Tuning a nanobody against a Legionella 8-oxo-dGTP diphosphatase

The target is 8-oxo-dGTP diphosphatase from Legionella, possibly a single domain of it: MKVAVAVITDARQRILITQRSQKTTHAGYWEFPGGKLEAGEEATLALIREIEEEVGLEVLHYTFLGEVNHTYSQHRVSLLIYHVDKFSGEAYPREGQMDLRWVDANSLQQFAFPAANLEIIKLLKKQHIIYR

The starting binder is a nanobody: QVQLVESGGGLVQAGGSLRLSCAASGSIGSILIMGWYRQAPGKERELVAAITRAGLLIYADSVKGRFTISRDNAKNTVYLQMNSLKPEDTAVYYCNFVILYVSGGLRSTDAYWGKGTPVTVSS

Folding the sequences together gives this model.
């Protein structure tokens, strides 16, 4: 299974995170915006679609950061990680997320993330997107 | 209902050019992505080119520099100019629109596909 994931940064270098709904697994956990690729869907188009659907932002610029592979109990997930540093619109929860926040990189450790999302944070450090 | 109609396919010699067009009709929300995919016999369907509402252009590596996507938003129409055609460009070409719908503060998308237009590039 492939998932497109957006690390969205604003002009202040804050990172957008969303809080999972009580109606989902890991309810109350935080995550980076993103979603599964549809059958035959190209990954960057999935990224653009999911960001519009989930947080109402229109992507203006992106770069590929890398791939994170994570194994859940019976299946593997491939996270395709993109840095989005230009967008239009104002972010808001559209799918019943409990909350949405712009956070400084130094504050990410204060939030509970699923294990796969912790690997994304390691990638961001490696690529010098955060802690600069 | 949204209907997509492709035109412009056909038989062409290697090195030649074709221009595909695809127009949408019906009840249309906000068109987020207009794109062209292709499928050759025995292969999976692949993205050829797309243009987003914001004007971002996305091309498959195999067509960069040879194909140009463009649009006419007033006509809900997308175009694909295909130059320097090669036999490996032989496929059925499909247009695809991703349309955003907003209702009650919720956002969703639907994808619509054309029936396809065959392109054959002879050596």
């Amino acid at each position: 299974m492939k998932v497109a994931v957006a690390v969205i940064t604003d002009a202040r270098q804050r990172i957008l995170i969303t809080q999972r709904s009580q109606k989902t697994t890991h309810a109350g956990y935080w995550e980076f915006p993103g979603g599964k690729l549809e059958a035959g869907e190209e990954a960057t188009l999935a990224l653009i679609r999911e960001i519009e659907e989930e947080v109402g932002l229109e992507v203006l610029h992106y770069t590929f950061l890398g791939e994170v592979n994570h194994t859940y109990s019976q299946h593997r997930v491939s996270l395709l990680i993109y840095h989005v540093d230009k967008f239009s619109g104002e972010a808001y929860p559209r799918e019943g997320q409990m909350d949405l926040r712009w956070v400084d990189a130094n504050s990410l450790q204060q939030f509970a993330f699923p294990a796969a999302n912790l690997e994304i944070i390691k990638l961001l450090k490696k690529q010098h997107i955060i802690y600069r | 209902q949204v209907q997509l109609v492709e035109s412009g396919g056909g038989l062409v010699q290697a090195g030649g050019s074709l221009r595909l067009s695809c127009a949408a009709s019906g009840s249309i929300g906000s068109i987020l992505i207009m794109g062209w995919y292709r499928q050759a016999p025995g292969k999976e369907r692949e993205l050829v080119a797309a243009i987003t509402r914001a004007g971002l252009l996305i091309y498959a590596d195999s067509v960069k520099g040879r194909f140009t996507i463009s649009r006419d938003n007033a006509k809900n129409t997308v175009y694909l100019q295909m130059n320097s055609l090669k036999p490996e460009d032989t496929a059925v070409y499909y247009c695809n629109f991703v349309i955003l719908y907003v209702s009650g503060g919720l956002r969703s998308t639907d994808a619509y596909w054309g029936k396809g237009t065959p392109v054959t590039v002879s050596s």

Residues are numbered sequentially along each chain, not by an antibody scheme. The target site centers on a helix carrying L45, I48, R49, E52 and E53, flanked by loops and a strand running from E58 to Y62.

All structures here are computed, and each binding verdict is a prediction drawn from a modeled interface, not a measurement. Every variant makes one binder mutation in the template, the best design so far, and is compared with it.

Is R107K, in CDR3, likely to make the binder stickier toward the target?

Result: No, likely far less sticky. R107 forms a salt bridge with target E52 and rests against target R94. Lysine loses the bridge and puts its positive charge near R94. The pose shifts, and binder T109 loses its backbone hydrogen bond to target E53. Charge alone seems insufficient to replace arginine.

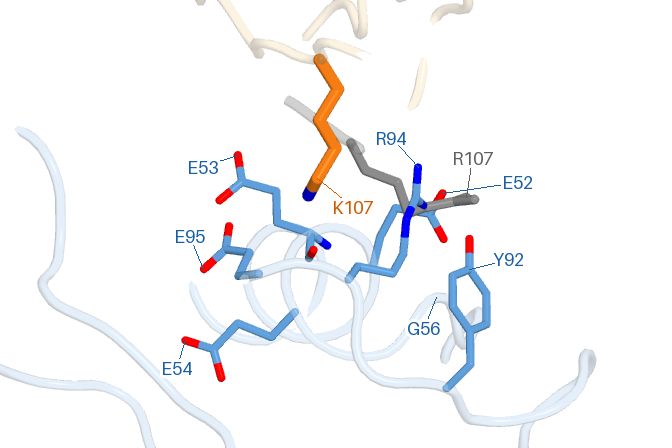
R107K near target E52, E53 and R94, with the old side chain gray, the new one orange and target residues blue. Dashes in these pictures mark polar contacts in a single prediction; a bond that most other predictions lack is treated as absent in the text.

Does L56T, in CDR2, leave the binding affinity intact?

Result: No, predicted affinity drops. Both side chains lie against target Y62, so the contact survives. Threonine is smaller and more polar, and probably offers the aromatic ring a poorer hydrophobic partner.

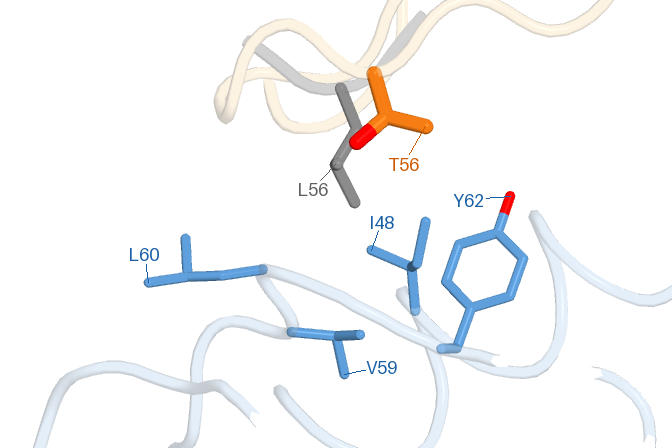
L56T beside target V59, L60 and Y62.

Does L32I, in CDR1, help the binder stick to the target?

Result: Yes, it improves predicted binding, and the variant becomes the template. Both isomers rest against target E52. The difference appears at binder R107, which gives up its E52 salt bridge, settles against target E53 and hydrogen bonds to the backbone of target E53 and E54. Isoleucine's different branching may favor that arrangement indirectly.

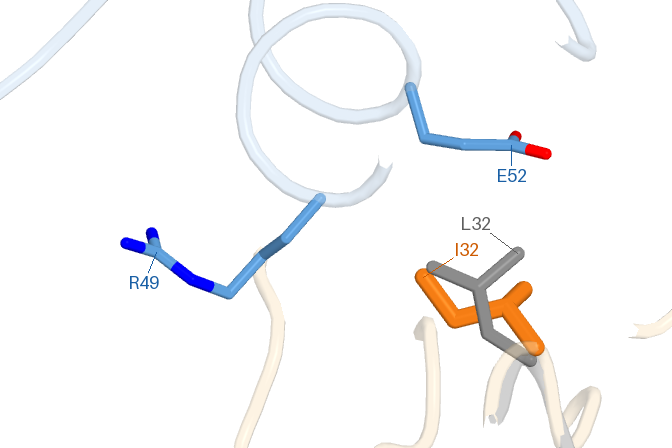
L32I beside target R49 and E52.

Is the S108G variant, altered in CDR3, likely to gain or lose affinity?

Result: Likely to lose affinity. Serine and glycine both only graze target E53, so the contacts do not explain the loss. Serine may help the loop hold its shape.

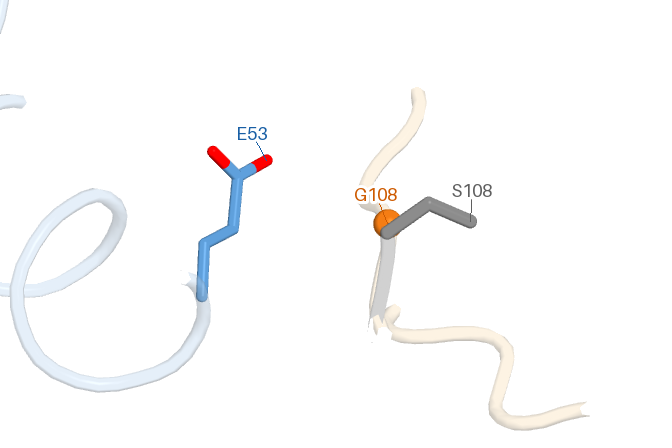
S108G beside target E53.

Is I32E likely to make the binder stickier?

Result: No, likely far less sticky. I32 lies against target E52, whereas the glutamate variant cannot be placed on the target with confidence. Repulsion between two neighboring acids is a plausible cause.

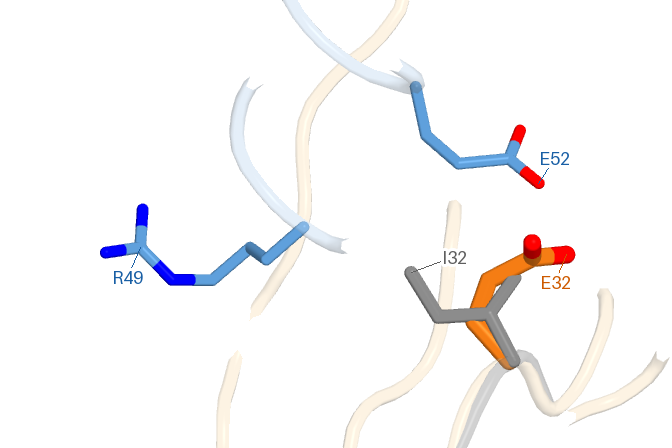
I32E laid onto the earlier design's pose, near target R49 and E52.

Does I58F, in CDR2, leave affinity where it is?

Result: No, predicted affinity increases, and this variant takes over as the template. I58 only brushes target E42, T44, L45 and Y62, while phenylalanine fits against T44, L45, I48 and Y62. A ring suits this largely hydrophobic patch, though that does not establish the extra packing as the cause of the gain.

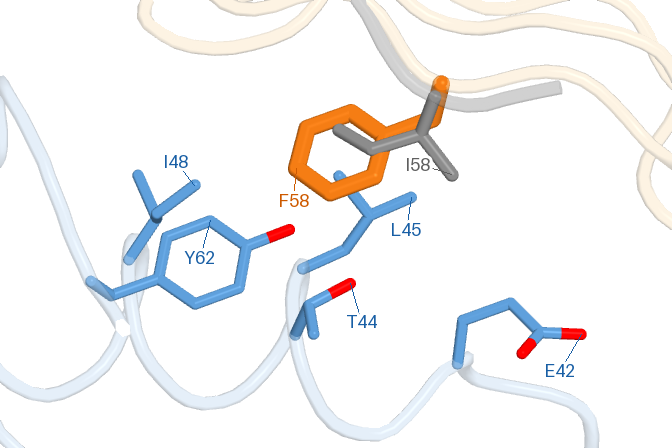
I58F among target T44, L45, I48 and Y62.

On this template, does R107K make the binder stick better?

Result: No, it makes predicted binding much worse. R107 now hydrogen bonds to the backbone of target E52, E53, E54 and Y92, and nestles against target E53, V55, G56, Y92 and R94. Lysine keeps only the contact with R94, a like charge. Its single amino group probably cannot reproduce the spread of hydrogen bonds from arginine's flat guanidinium group.

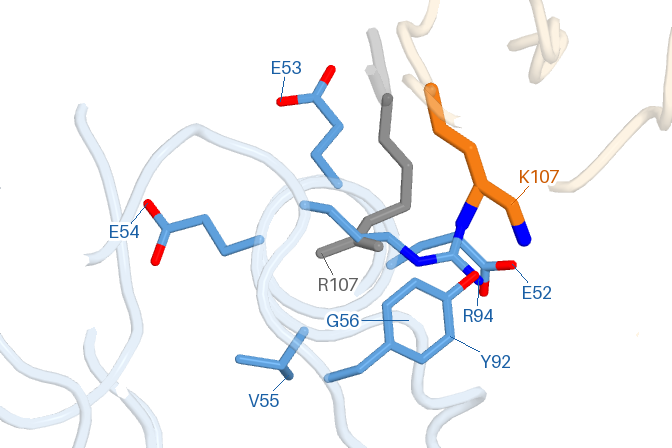
R107K among target E52, E53, E54, Y92 and R94.

Would G29T, in CDR1, be expected to gain or lose affinity?

Result: Likely neither; affinity probably holds, and the template keeps its glycine. Neither residue makes a lasting contact with the target, which may explain the tolerance. Binder L100 moves against target E52 without evident benefit.

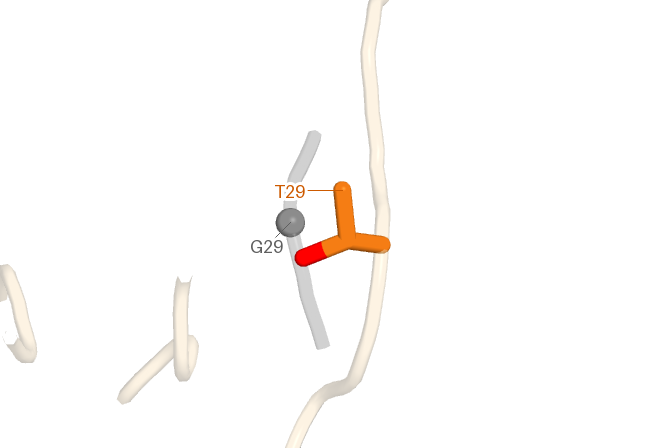
G29T, with no target residue close enough to be drawn.

Is S108A likely to give a stickier binder?

Result: No, likely less sticky. Alanine, like serine, barely reaches target E53, and again the contacts offer no explanation. Since both alanine and glycine fall short, serine's hydroxyl may matter, perhaps within the loop itself.

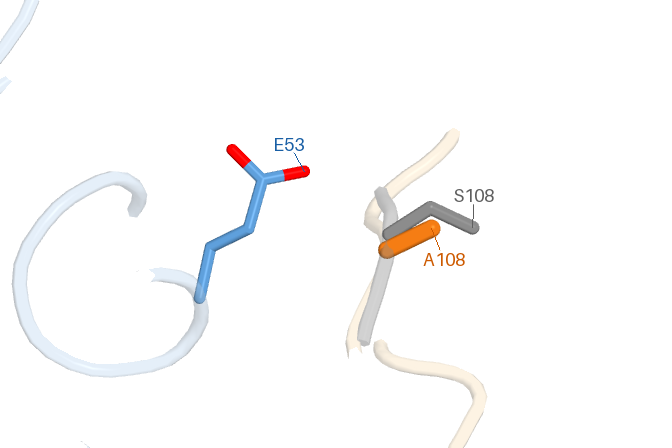
S108A beside target E53.

Does F58T leave the binding affinity intact?

Result: Yes, predicted affinity is about the same, and F58 stays in the template. Threonine gives up the ring's packing against target T44, L45, I48 and Y62 and only skims T44 and L45, while binder L100 gains contact with target E52. The contacts do not explain why so much packing can be spared, and they caution against assuming that position 58 needs bulk.

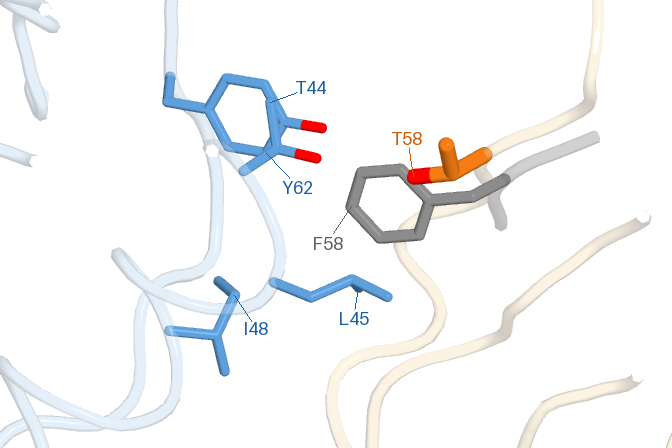
F58T beside target T44, L45, I48 and Y62.

Does L100D, in CDR3, make the binder stick better?

Result: No, it makes predicted binding much worse. L100 lightly touches target E52. Aspartate gains a salt bridge with target R94 but sits close to E52's negative charge. Binder I33 and L56 lose contact with target I48 and Y62, respectively, and binder R107 loses its hydrogen bond to the backbone of target E54 and approaches R94's positive charge. One new bridge apparently cannot pay for this disruption.

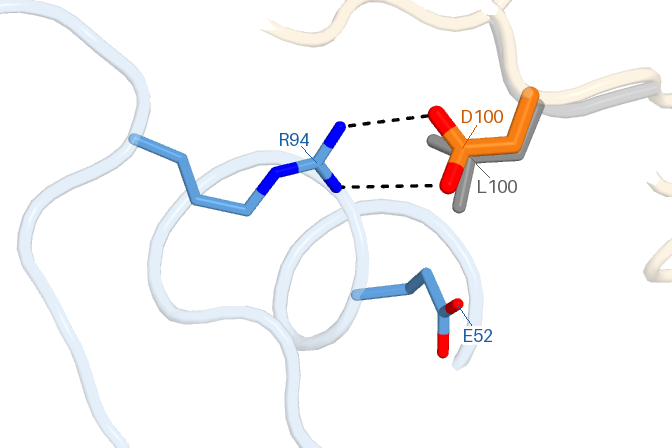
L100D near target E52 and R94.

Is the R107V variant likely to gain or lose affinity?

Result: Likely to lose affinity. Valine still rests against target E53 and R94, but its side chain can make none of arginine's hydrogen bonds. The loss is smaller than with lysine, possibly because valine brings no positive charge toward R94.

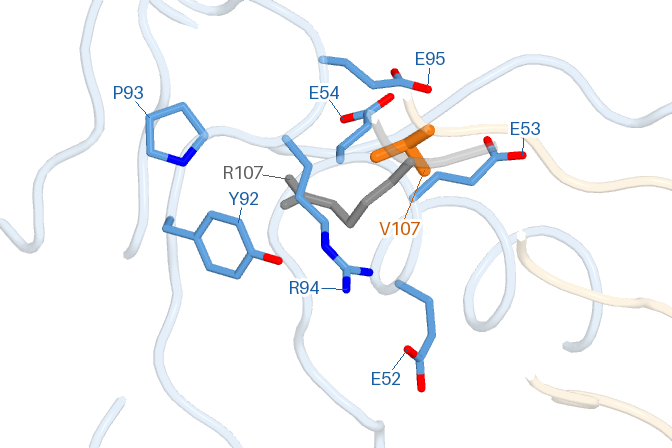
R107V near target E53, Y92 and R94.

Is T109I, in CDR3, likely to make the binder stickier?

Result: No, likely far less sticky. T109 lies against target R49 and E53 and hydrogen bonds to E53 through both backbone and side chain. Isoleucine touches target E52 and E53 but makes neither bond. Binder R107 trades its bond to the E53 backbone for an E52 salt bridge and nears target R94's charge, while binder I33 and L56 lose some packing. The small, hydroxyl-bearing threonine seems to help seat the whole interface.

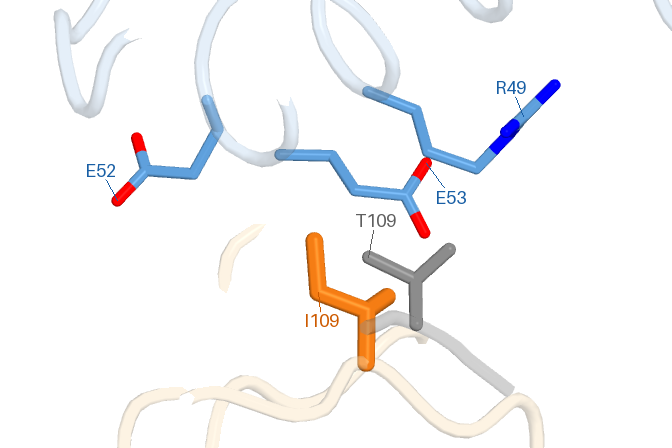
T109I beside target R49, E52 and E53.

Does R53Y, in CDR2, preserve the binding affinity?

Result: No, predicted affinity drops. Binder R53 forms salt bridges with target E52 and E58. Tyrosine is uncharged and only grazes E58, so the lost charge pairing is the likely reason.

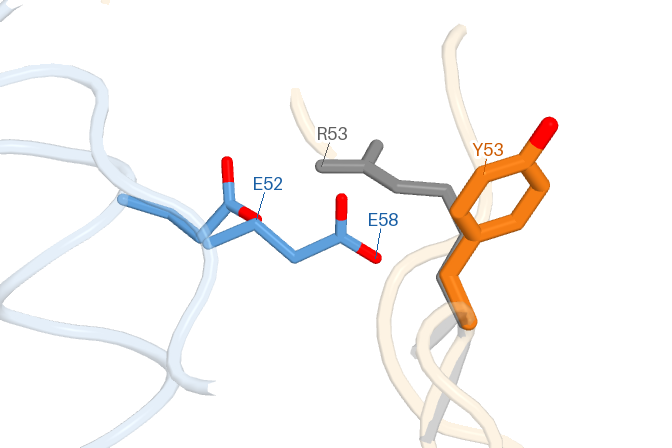
R53Y near target E52 and E58.

Does R53L help the binder stick?

Result: No, it makes predicted binding worse. Leucine also forfeits both salt bridges and scarcely meets target E58. With aromatic and aliphatic replacements both falling short, this position appears to call for a positive charge.

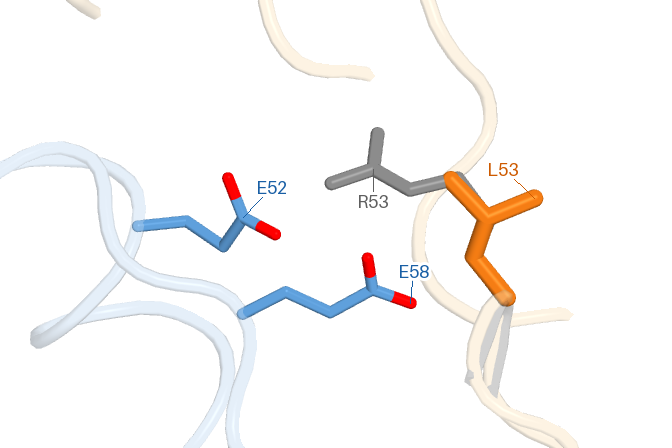
R53L near target E52 and E58.

Would T109Y be expected to gain or lose affinity?

Result: Likely to lose a great deal. Threonine fits against target R49 and hydrogen bonds to target E53, but with tyrosine no reliable binding pose emerges. Tyrosine has a hydroxyl too, yet it sits at the end of a ring that is probably too large for the space.

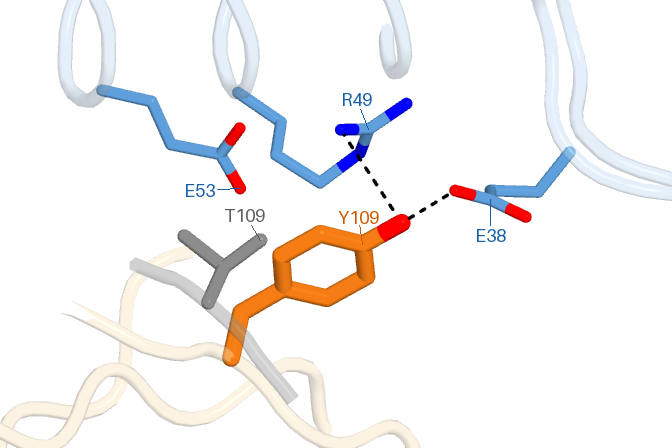
T109Y near target E38, R49 and E53.

Is L56R likely to make the binder stickier?

Result: No, likely far less sticky. In this template, L56 sits against target V59, L60 and Y62, while the arginine variant has no dependable pose. A long, charged side chain probably suits this hydrophobic strand even less than threonine does.

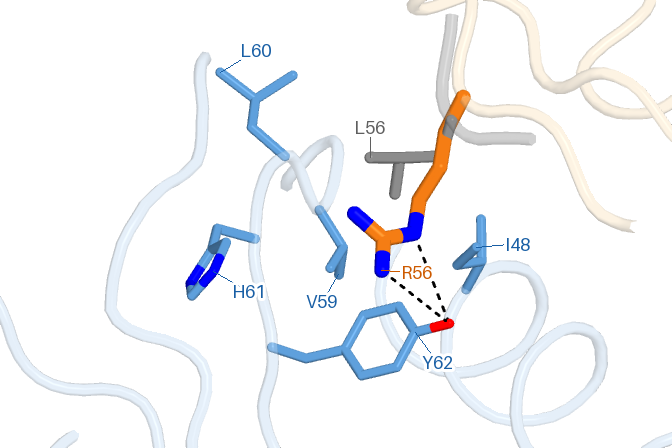
L56R near target V59, L60 and Y62.

Does A111R, in CDR3, leave affinity unchanged?

Result: No, predicted affinity increases, and the variant becomes the template. Alanine has no persistent contact with the target. Arginine reaches target E38 and E41 and forms salt bridges with both, which seem to outweigh the nearby positive charge of target R49.

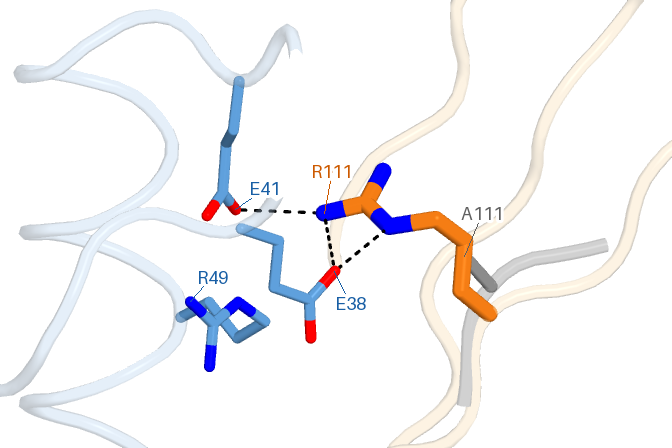
A111R near target E38, E41 and R49.

The best design carries L32I, I58F and A111R. It has a confidently modeled interface and is predicted to bind far better than the starting nanobody.

Its sequence is: QVQLVESGGGLVQAGGSLRLSCAASGSIGSIIIMGWYRQAPGKERELVAAITRAGLLFYADSVKGRFTISRDNAKNTVYLQMNSLKPEDTAVYYCNFVILYVSGGLRSTDRYWGKGTPVTVSS

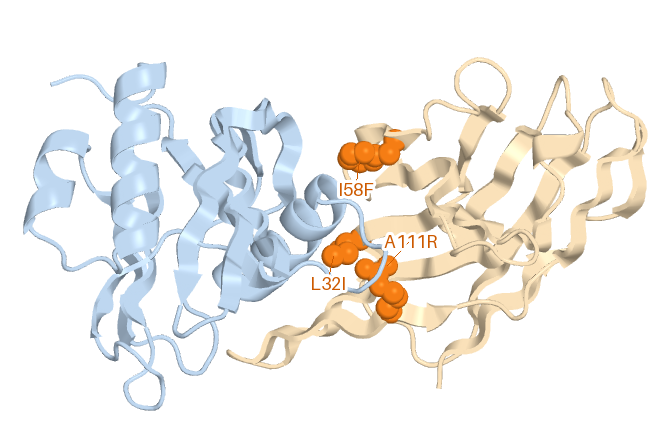
The final complex, with the target pale blue, the binder pale orange and the side chains that differ from the start as orange spheres.

Against this target, the predictions favor a hydrophobic patch paired with precisely placed polar groups. Binder I33, L47, A50, T52, L56 and F58 cover the surface around target L45, I48 and Y62, although the first four are not varied here. Position 56 prefers leucine to a polar or charged residue. Position 58 is more forgiving, with threonine doing about as well as phenylalanine.

On the polar side, the predictions favor three binder arginines: R53 pairing with target E52 and E58, R111 pairing with target E38 and E41, and R107 hydrogen bonding to the target backbone at E52 to E54 and Y92. They also favor a small hydrogen-bonding threonine at binder position 109 facing target E53, isoleucine at 32 and, for unclear reasons, serine at 108.

The changes they disfavor are acids at binder positions 32 and 100 beside target E52, larger side chains at 109, uncharged replacements at 53, and lysine or valine at 107. Although the site is rich in glutamates, positive charge is predicted to help only where it has the right shape and a partner within reach.